# Nanobody design against a Porphyromonas DapH/DapD/GlmU-related protein

The target was a DapH/DapD/GlmU-related protein from Porphyromonas.

Target sequence: MKLLKIETEDGAVIEYRYKDVEQLKRLLPRSLRIKIGSDVELGNYVLIRENVKIGDGCIIGDDVEICSDVKIGNNVQIGAWCTIMDGVRIKDNAYLSPATDVTGE

Starting nanobody, numbered sequentially along the chain: QVQLVESGGGLVQAGDSLRLSCAASGRTDDISRMAWFRQAPGKEREFVAAISLSGDDTYYADSVRGRFTISKDNAKNTVNLRMNSLKSEDTAIYYCAARLNPSVRYSYAKKPRDYWGQGTQVTVSS

Co-folded model of the target and the binder:
């Protein structure tokens, strides 16, 4: 079982335990506006805020934090301990090395 | 504020073992995870190992799995990295990092970053 943490706009932290990403997609409330594509791998202890899109074929490392209004393209690889700040857009096929902080454009 | 101090680096021969320590001080109750990263000359900083302070979960980079062990000792907020079977490729500056609990890290008024130590040099000669 893996753990996903969601921090809502109010600052509340909600934990979801899941077996695979398809199960996770069914657990997430639509009100959070989190969209996860096909063939996505999520590491353990990932944090996601509201209004996030993750494209198809992405590999998201452990302890990655994805802030609000982030749009991640297709086939992106994000190393462990990366932080993607509010409103960032990551193009298709990008690679982020571990412990990278991505701020607005 | 959290402050991190690494110790234990040095010059060793290939095949030797070495133990690094990272002591955290300050507002340490907010720390959820600690990790080791390293950076060799001319290379990007790379992840080595991490440990959850609340859940005892550990994670290792493939290049060190089976040779390195991350652990916390009985004293709170001190993390060790035992490095066995050292290779010249392990030569790098090793950095300790601490990540705060989500509520503190992403507080509504502020967006604090992770905390990093100054690093400790490990040199492995053949």
């Amino acid at each position: 079982m893996k753990l996903l943490k969601i921090e809502t706009e109010d600052g509340a932290v909600i934990e979801y335990r899941y077996k695979d990403v398809e199960q996770l997609k069914r657990l997430l409330p639509r009100s959070l506006r989190i969209k996860i594509g096909s063939d996505v791998e999520l590491g353990n202890y990932v944090l996601i805020r509201e209004n996030v899109k993750i494209g198809d074929g992405c590999i998201i490392g452990d302890d990655v934090e994805i802030c609000s209004d982030v749009k991640i393209g297709n086939n992106v690889q994000i190393g462990a301990w990366c932080t993607i700040m509010d409103g960032v857009r990551i193009k298709d096929n990008a690679y982020l090395s571990p412990a990278t902080d991505v701020t607005g454009e | 504020q959290v402050q991190l101090v690494e110790s234990g680096g040095g010059l060793v021969q290939a095949g030797d073992s070495l133990r690094l320590s990272c002591a955290a001080s300050g507002r340490t109750d907010d720390i959820s995870r600690m990790a080791w990263f390293r950076q060799a000359p001319g290379k990007e900083r790379e992840f080595v190992a991490a440990i959850s302070l609340s859940g005892d979960d550990t994670y290792y980079a493939d290049s060190v799995r089976g040779r390195f062990t991350i652990s916390k000792d009985n004293a709170k907020n001190t993390v060790n990295l035992r490095m066995n079977s050292l290779k010249s490729e392990d030569t790098a500056i090793y950095y300790c990092a601490a990540r705060l609990n989500p509520s503190v890290r992403y507080s509504y008024a502020k967006k604090p970053r992770d905390y990093w130590g100054q690093g400790t040099q490990v040199t492995v000669s053949s």

All structures and effects on binding were computed predictions, not measurements.

## The binding loops and target Trp81

The model suggested that changing the binder's arginine 33 to tyrosine, alanine 35 to valine, tyrosine 59 to histidine and alanine 97 to tyrosine left affinity far lower. In the starting design, the first baseline, CDR1 Arg33 formed a salt bridge with target Asp63 and, like Ala35, lay against target Trp81. Lost charge and added bulk were both plausible causes, but the mutant had no reliable pose.

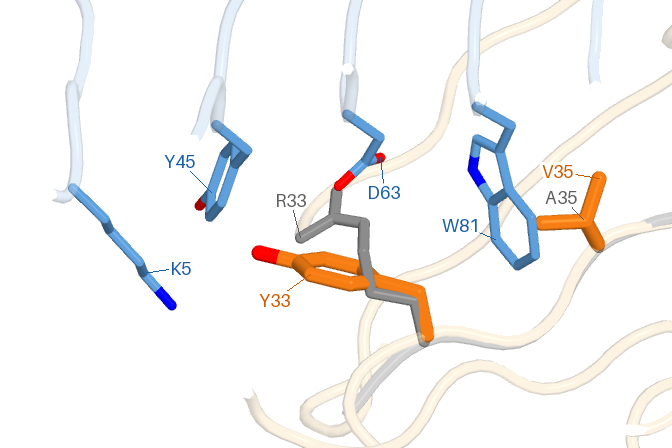
Arginine 33 to tyrosine and alanine 35 to valine are laid onto the earlier pose near target Tyr45, Asp63 and Trp81, with old side chains gray, new ones orange and target residues blue. In every panel, a dashed line is a polar contact in that particular model; the text counts only contacts that most of the models share.

The mutant with threonine 58 to proline behaved as an improved binder in the prediction and became the baseline. Neither residue made steady target contact at this CDR2 position. Elsewhere, binder Ser52 gained a hydrogen bond to target Tyr45, and binder Pro112 settled against target Thr83 and Met85. Proline may have helped indirectly by restricting the backbone.

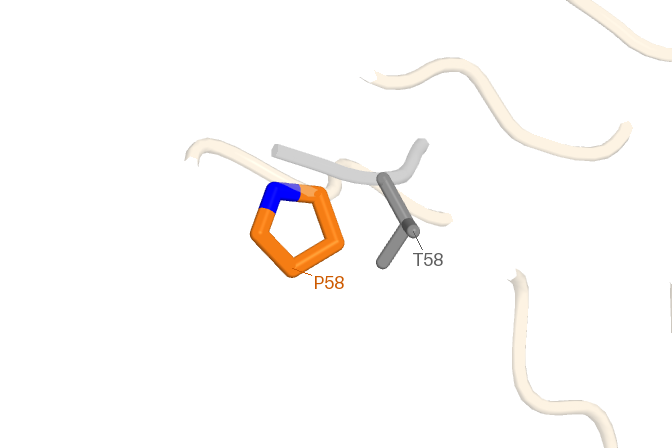
Threonine 58 to proline is shown, with no target residue close enough to draw.

With methionine 34 to isoleucine, alanine 35 to glutamate, alanine 98 to phenylalanine and arginine 99 to methionine, the binder was expected to bind far less tightly. No dependable pose emerged. CDR3 Arg99 had paired with target Glu65 and hydrogen-bonded to the backbone of target Asp63 and Trp81, which methionine's side chain could not do. The other replacements, all beside target Trp81, may also have contributed.

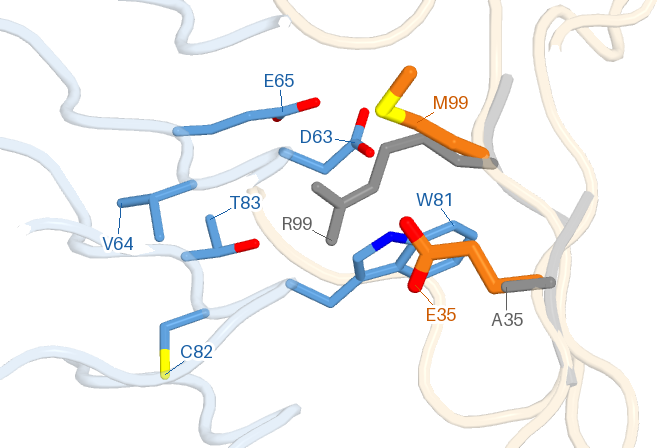
Arginine 99 to methionine and alanine 35 to glutamate are laid onto the earlier pose near target Asp63, Glu65 and Trp81.

Changing tyrosine 59 to leucine, arginine 99 to valine, serine 103 to glycine and proline 112 to isoleucine left predicted affinity far lower. The model again could not place the binder with confidence. Tyr59 and Ser103 had only grazed the target, so suspicion fell on losing Arg99's polar bonds or Pro112's packing.

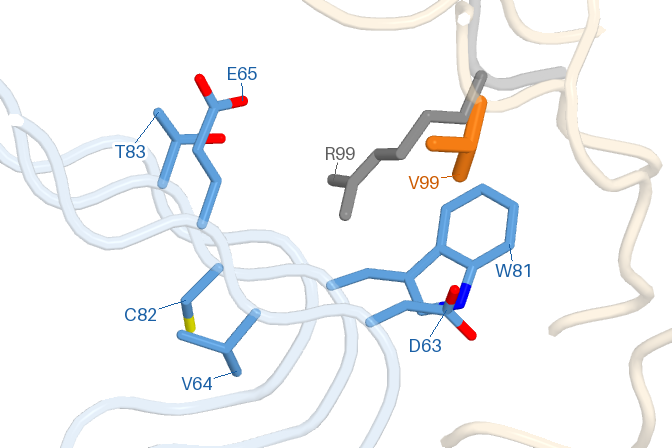
Arginine 99 to valine is shown near target Asp63, Glu65 and Trp81.

## CDR2 and the target's acidic loops

The mutant with tyrosine 59 to glutamate was predicted to be about equivalent to the baseline and was not kept. Tyrosine had brushed target Asn44, Tyr45 and Asp62. Glutamate hydrogen-bonded to target Asn44 but brought negative charge near target Asp62, and the two effects may have cancelled.

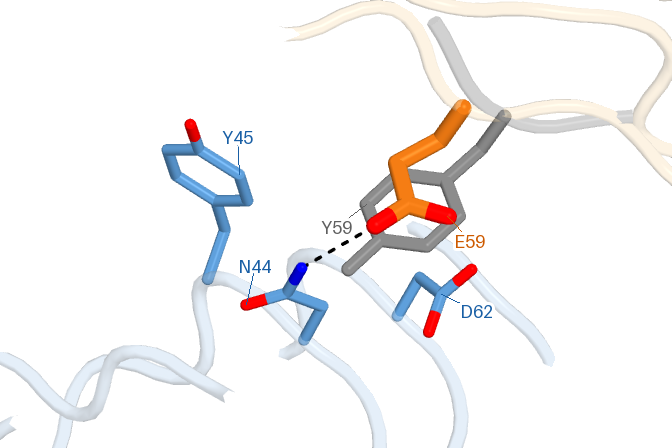
Tyrosine 59 to glutamate is shown beside target Asn44, Tyr45 and Asp62.

With arginine 33 to glycine, arginine 105 to glutamine and lysine 111 to glutamate, the binder was expected to bind less tightly. The salt bridges from Arg33 to target Asp63 and from Arg105 to target Glu65 disappeared, as did Lys111's contact with target Thr103. Binder Arg113 took up target Glu65, but removing positive charge opposite an acidic surface probably cost more than this restored.

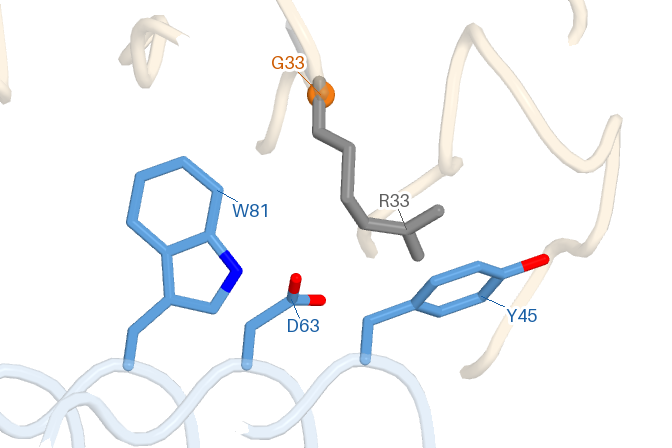
Arginine 33 to glycine is shown near target Tyr45, Asp63 and Trp81.

The model suggested that tyrosine 59 to glutamate, serine 107 to arginine, alanine 109 to valine and aspartate 114 to threonine together raised affinity, and all were carried forward. Where serine had made no steady contact, CDR3 Arg107 formed a salt bridge with target Glu9 and bonded to its backbone. Val109 stayed clear of the target, and Thr114 kept the contact with target Trp81. Since Glu59 alone had been neutral, Arg107 was a likely, though unproven, contributor.

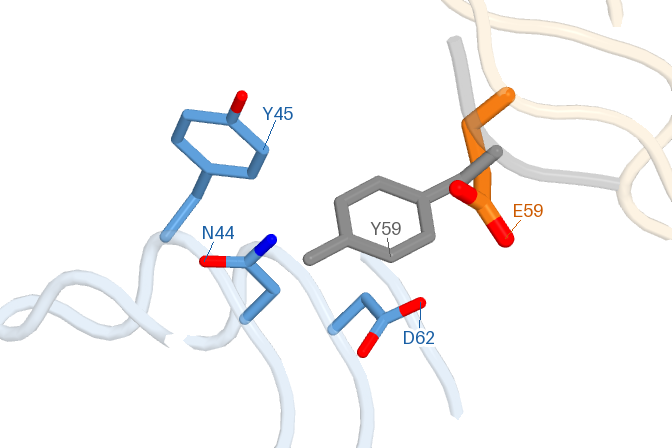
Tyrosine 59 to glutamate is shown in this combination near target Asn44, Tyr45 and Asp62.

## CDR3 and the region around target Glu7 and Arg49

The mutant with arginine 33 to alanine, proline 102 to leucine, arginine 107 to tyrosine and threonine 114 to asparagine behaved as a severely compromised binder in the model. The pose shifted, and the salt bridges to target Asp63 and Glu9 were lost with the arginines. Pro102 had rested on target Glu7, Val13 and Leu47, whereas leucine made only glancing contact. Asn114's new bond to the target's Trp81 backbone apparently could not compensate.

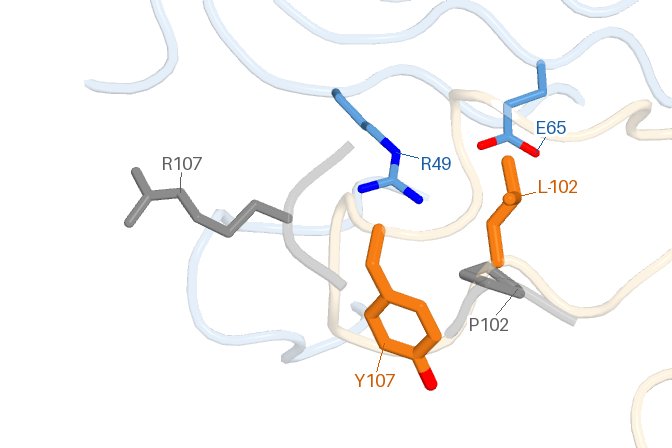
Proline 102 to leucine and arginine 107 to tyrosine are shown with target Arg49 and Glu65, the old binder laid onto the new pose.

With proline 102 to leucine, serine 103 to proline and valine 104 to arginine, the binder was expected to bind more tightly, and this became the baseline. In a shifted pose, Leu102 lay against target Arg49, Glu65 and Cys67, and the Pro103 backbone hydrogen-bonded to target Arg49. Valine had touched only target Gly11, but Arg104 paired with target Glu7 and bonded to the backbone of target Thr8 and Glu9. Leucine's fit at 102 thus seemed to depend on the accompanying replacements.

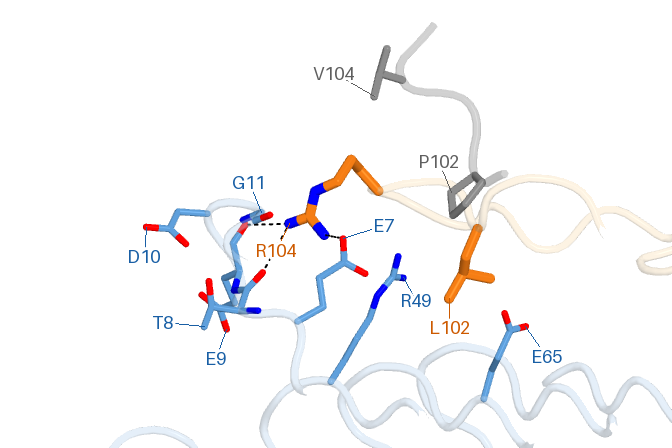
Valine 104 to arginine and proline 102 to leucine are shown near target Glu7, Glu9, Arg49 and Glu65, the old binder laid onto the new pose.

Changing aspartate 29 to serine, glutamate 59 to tyrosine, proline 103 to serine and tyrosine 108 to arginine left computed affinity far lower. Positions 29 and 108 made no steady contact before or after. Tyr59 lacked glutamate's bond to target Asn44. Ser103 kept the backbone bond to target Arg49, but binder Leu102 left target Cys67. A looser CDR3 was possible, though these small changes did not explain so large a drop.

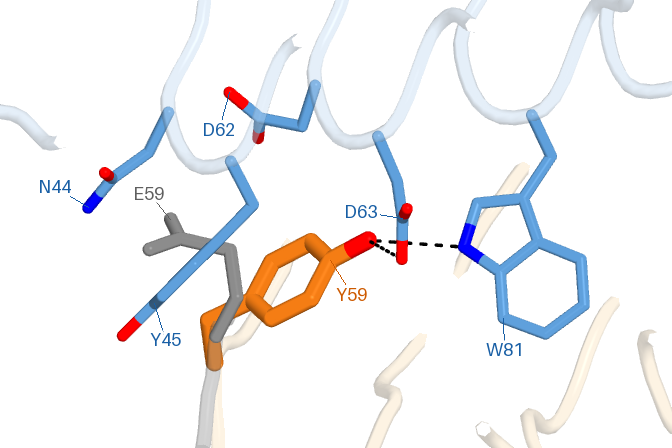
Glutamate 59 to tyrosine is shown near target Asn44, Tyr45 and Asp62.

The mutant with arginine 104 to aspartate was predicted to be a badly compromised binder. Aspartate made no steady contact, giving up the salt bridge to target Glu7 and the backbone bonds to target Thr8 and Glu9. A short, negative side chain probably could neither reach nor complement this acidic stretch.

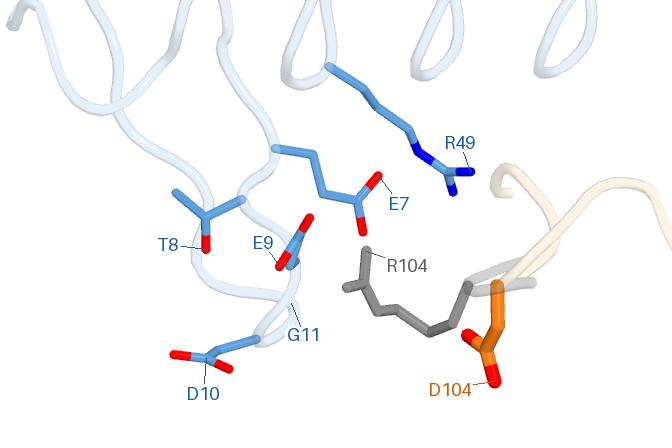
Arginine 104 to aspartate is shown near target Glu7, Thr8, Glu9 and Arg49.

With leucine 102 to glycine, the binder was expected to bind less tightly. Packing against target Arg49, Glu65 and Cys67 gave way to a backbone bond with target Glu7, and the pose moved. Leucine's bulk appeared to help seat this version of the loop.

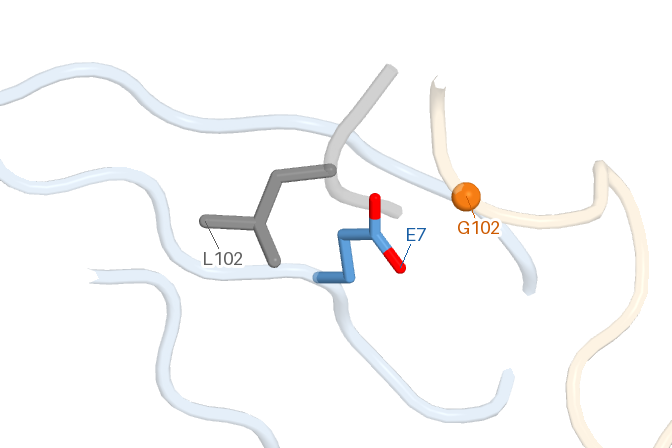
Leucine 102 to glycine is shown with target Glu7, the old binder laid onto the new pose.

## CDR2 and the start of CDR3

The model suggested that glycine 55 to asparagine, leucine 100 to proline and asparagine 101 to glycine together left affinity far lower. None of these positions held a target contact before or after. Binder Glu59 lost target Asn44, and binder Arg104 lost its bond to target Thr8, hinting at altered loop shapes without establishing a cause.

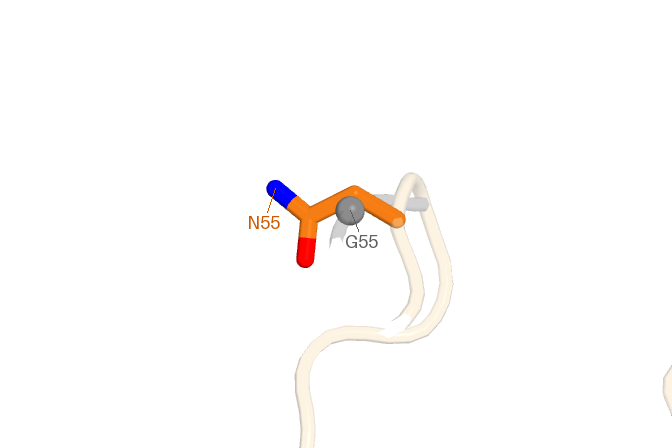
Glycine 55 to asparagine is shown, with no target residue close enough to draw.

The mutant with glutamate 59 to leucine, leucine 100 to proline, asparagine 101 to glycine and proline 112 to arginine behaved as an improved binder in the prediction and became the baseline. Leu59 fitted against target Asn44, Tyr45 and Asp63, removing a negative charge from beside target Asp62. The other new residues made no steady contact. Binder Asp57 gained a salt bridge with target Lys5, while binder Arg104 largely withdrew. Pro100 and Gly101 were tolerated here, casting suspicion on Asn55 in the previous mutant.

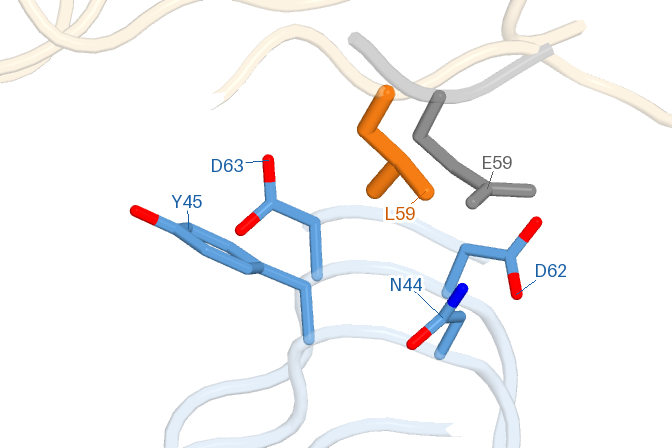
Glutamate 59 to leucine is shown beside target Asn44, Tyr45, Asp62 and Asp63.

With alanine 50 to proline, leucine 59 to arginine, arginine 99 to lysine and leucine 102 to tyrosine, the binder was expected to bind far less tightly. The pose shifted, and Lys99 paired with target Asp101 instead of bridging target Asp63 and Glu65. Arg59 took up target Asp63, Tyr102 kept only target Glu65, and Pro50, like alanine, scarcely reached the target. Lysine may have lacked arginine's ability to hold several partners, though its effect was not isolated.

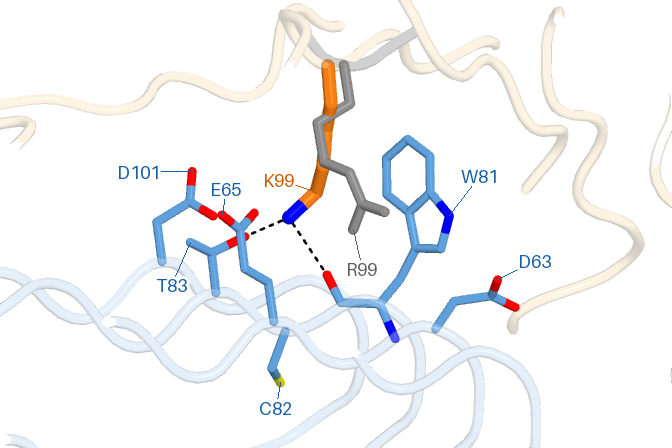
Arginine 99 to lysine is shown among target Asp63, Glu65, Trp81 and Asp101.

Changing alanine 97 to leucine, arginine 99 to glutamate, arginine 104 to serine and tyrosine 108 to threonine left predicted affinity far lower, with no reliable pose. Arg104 and Tyr108 had been making little or no contact. More probably, Glu99 was repelled by target Asp63 and Glu65, or Leu97 crowded target Trp81.

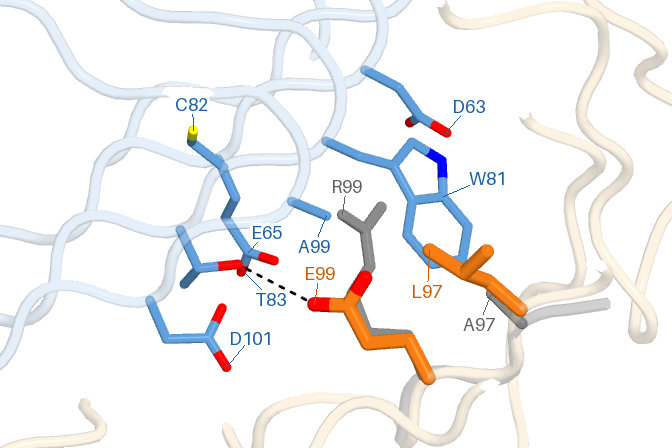
Arginine 99 to glutamate and alanine 97 to leucine are shown near target Asp63, Glu65 and Trp81.

## The interface as a whole

The best design was the baseline carrying Pro58, Leu59, Pro100, Gly101, Leu102, Pro103, Arg104, Arg107, Val109, Arg112 and Thr114. It had a confidently modelled interface and was predicted to bind far better than the start.

Final sequence: QVQLVESGGGLVQAGDSLRLSCAASGRTDDISRMAWFRQAPGKEREFVAAISLSGDDPLYADSVRGRFTISKDNAKNTVNLRMNSLKSEDTAIYYCAARPGLPRRYRYVKKRRTYWGQGTQVTVSS

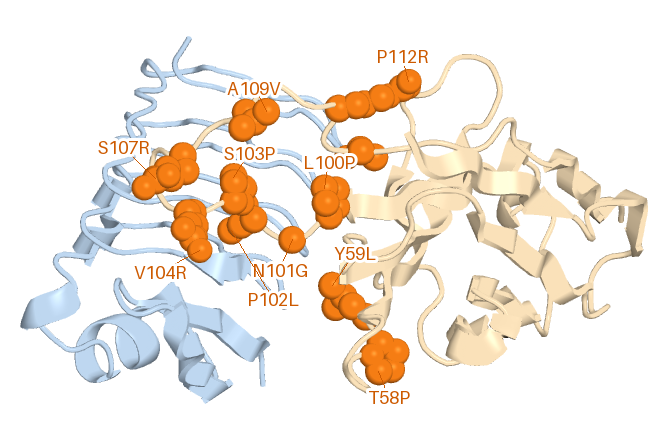
The final complex is shown with the target pale blue, the binder pale orange and side chains that differ from the start as orange spheres.

The predictions favored enclosing target Trp81 with small binder residues at 35 and 97, aromatic Phe37 and Phe47, and arginines at 33 and 99. Those arginines also engaged target Asp63, with Arg99 reaching target Glu65 as well. Every mutant that replaced either fared worse, although always alongside other replacements.

In CDR2, the preferred design had proline at 58, aspartate at 57 facing target Lys5 and Tyr45, and uncharged leucine at 59 against target Asn44 and Tyr45. In CDR3, it had leucine at 102 against target Cys67 and proline at 103 beside target Arg49. Binder Arg105 paired with target Glu50, and binder Tyr106 bonded to target Asp69 and Asp86.

The predictions argued against glycine at 102 and against aspartate at 104, at least while that position faced target Glu7. Less directly, they disfavored added bulk beside target Trp81 and the removal of positive charge opposite the target's acidic loops.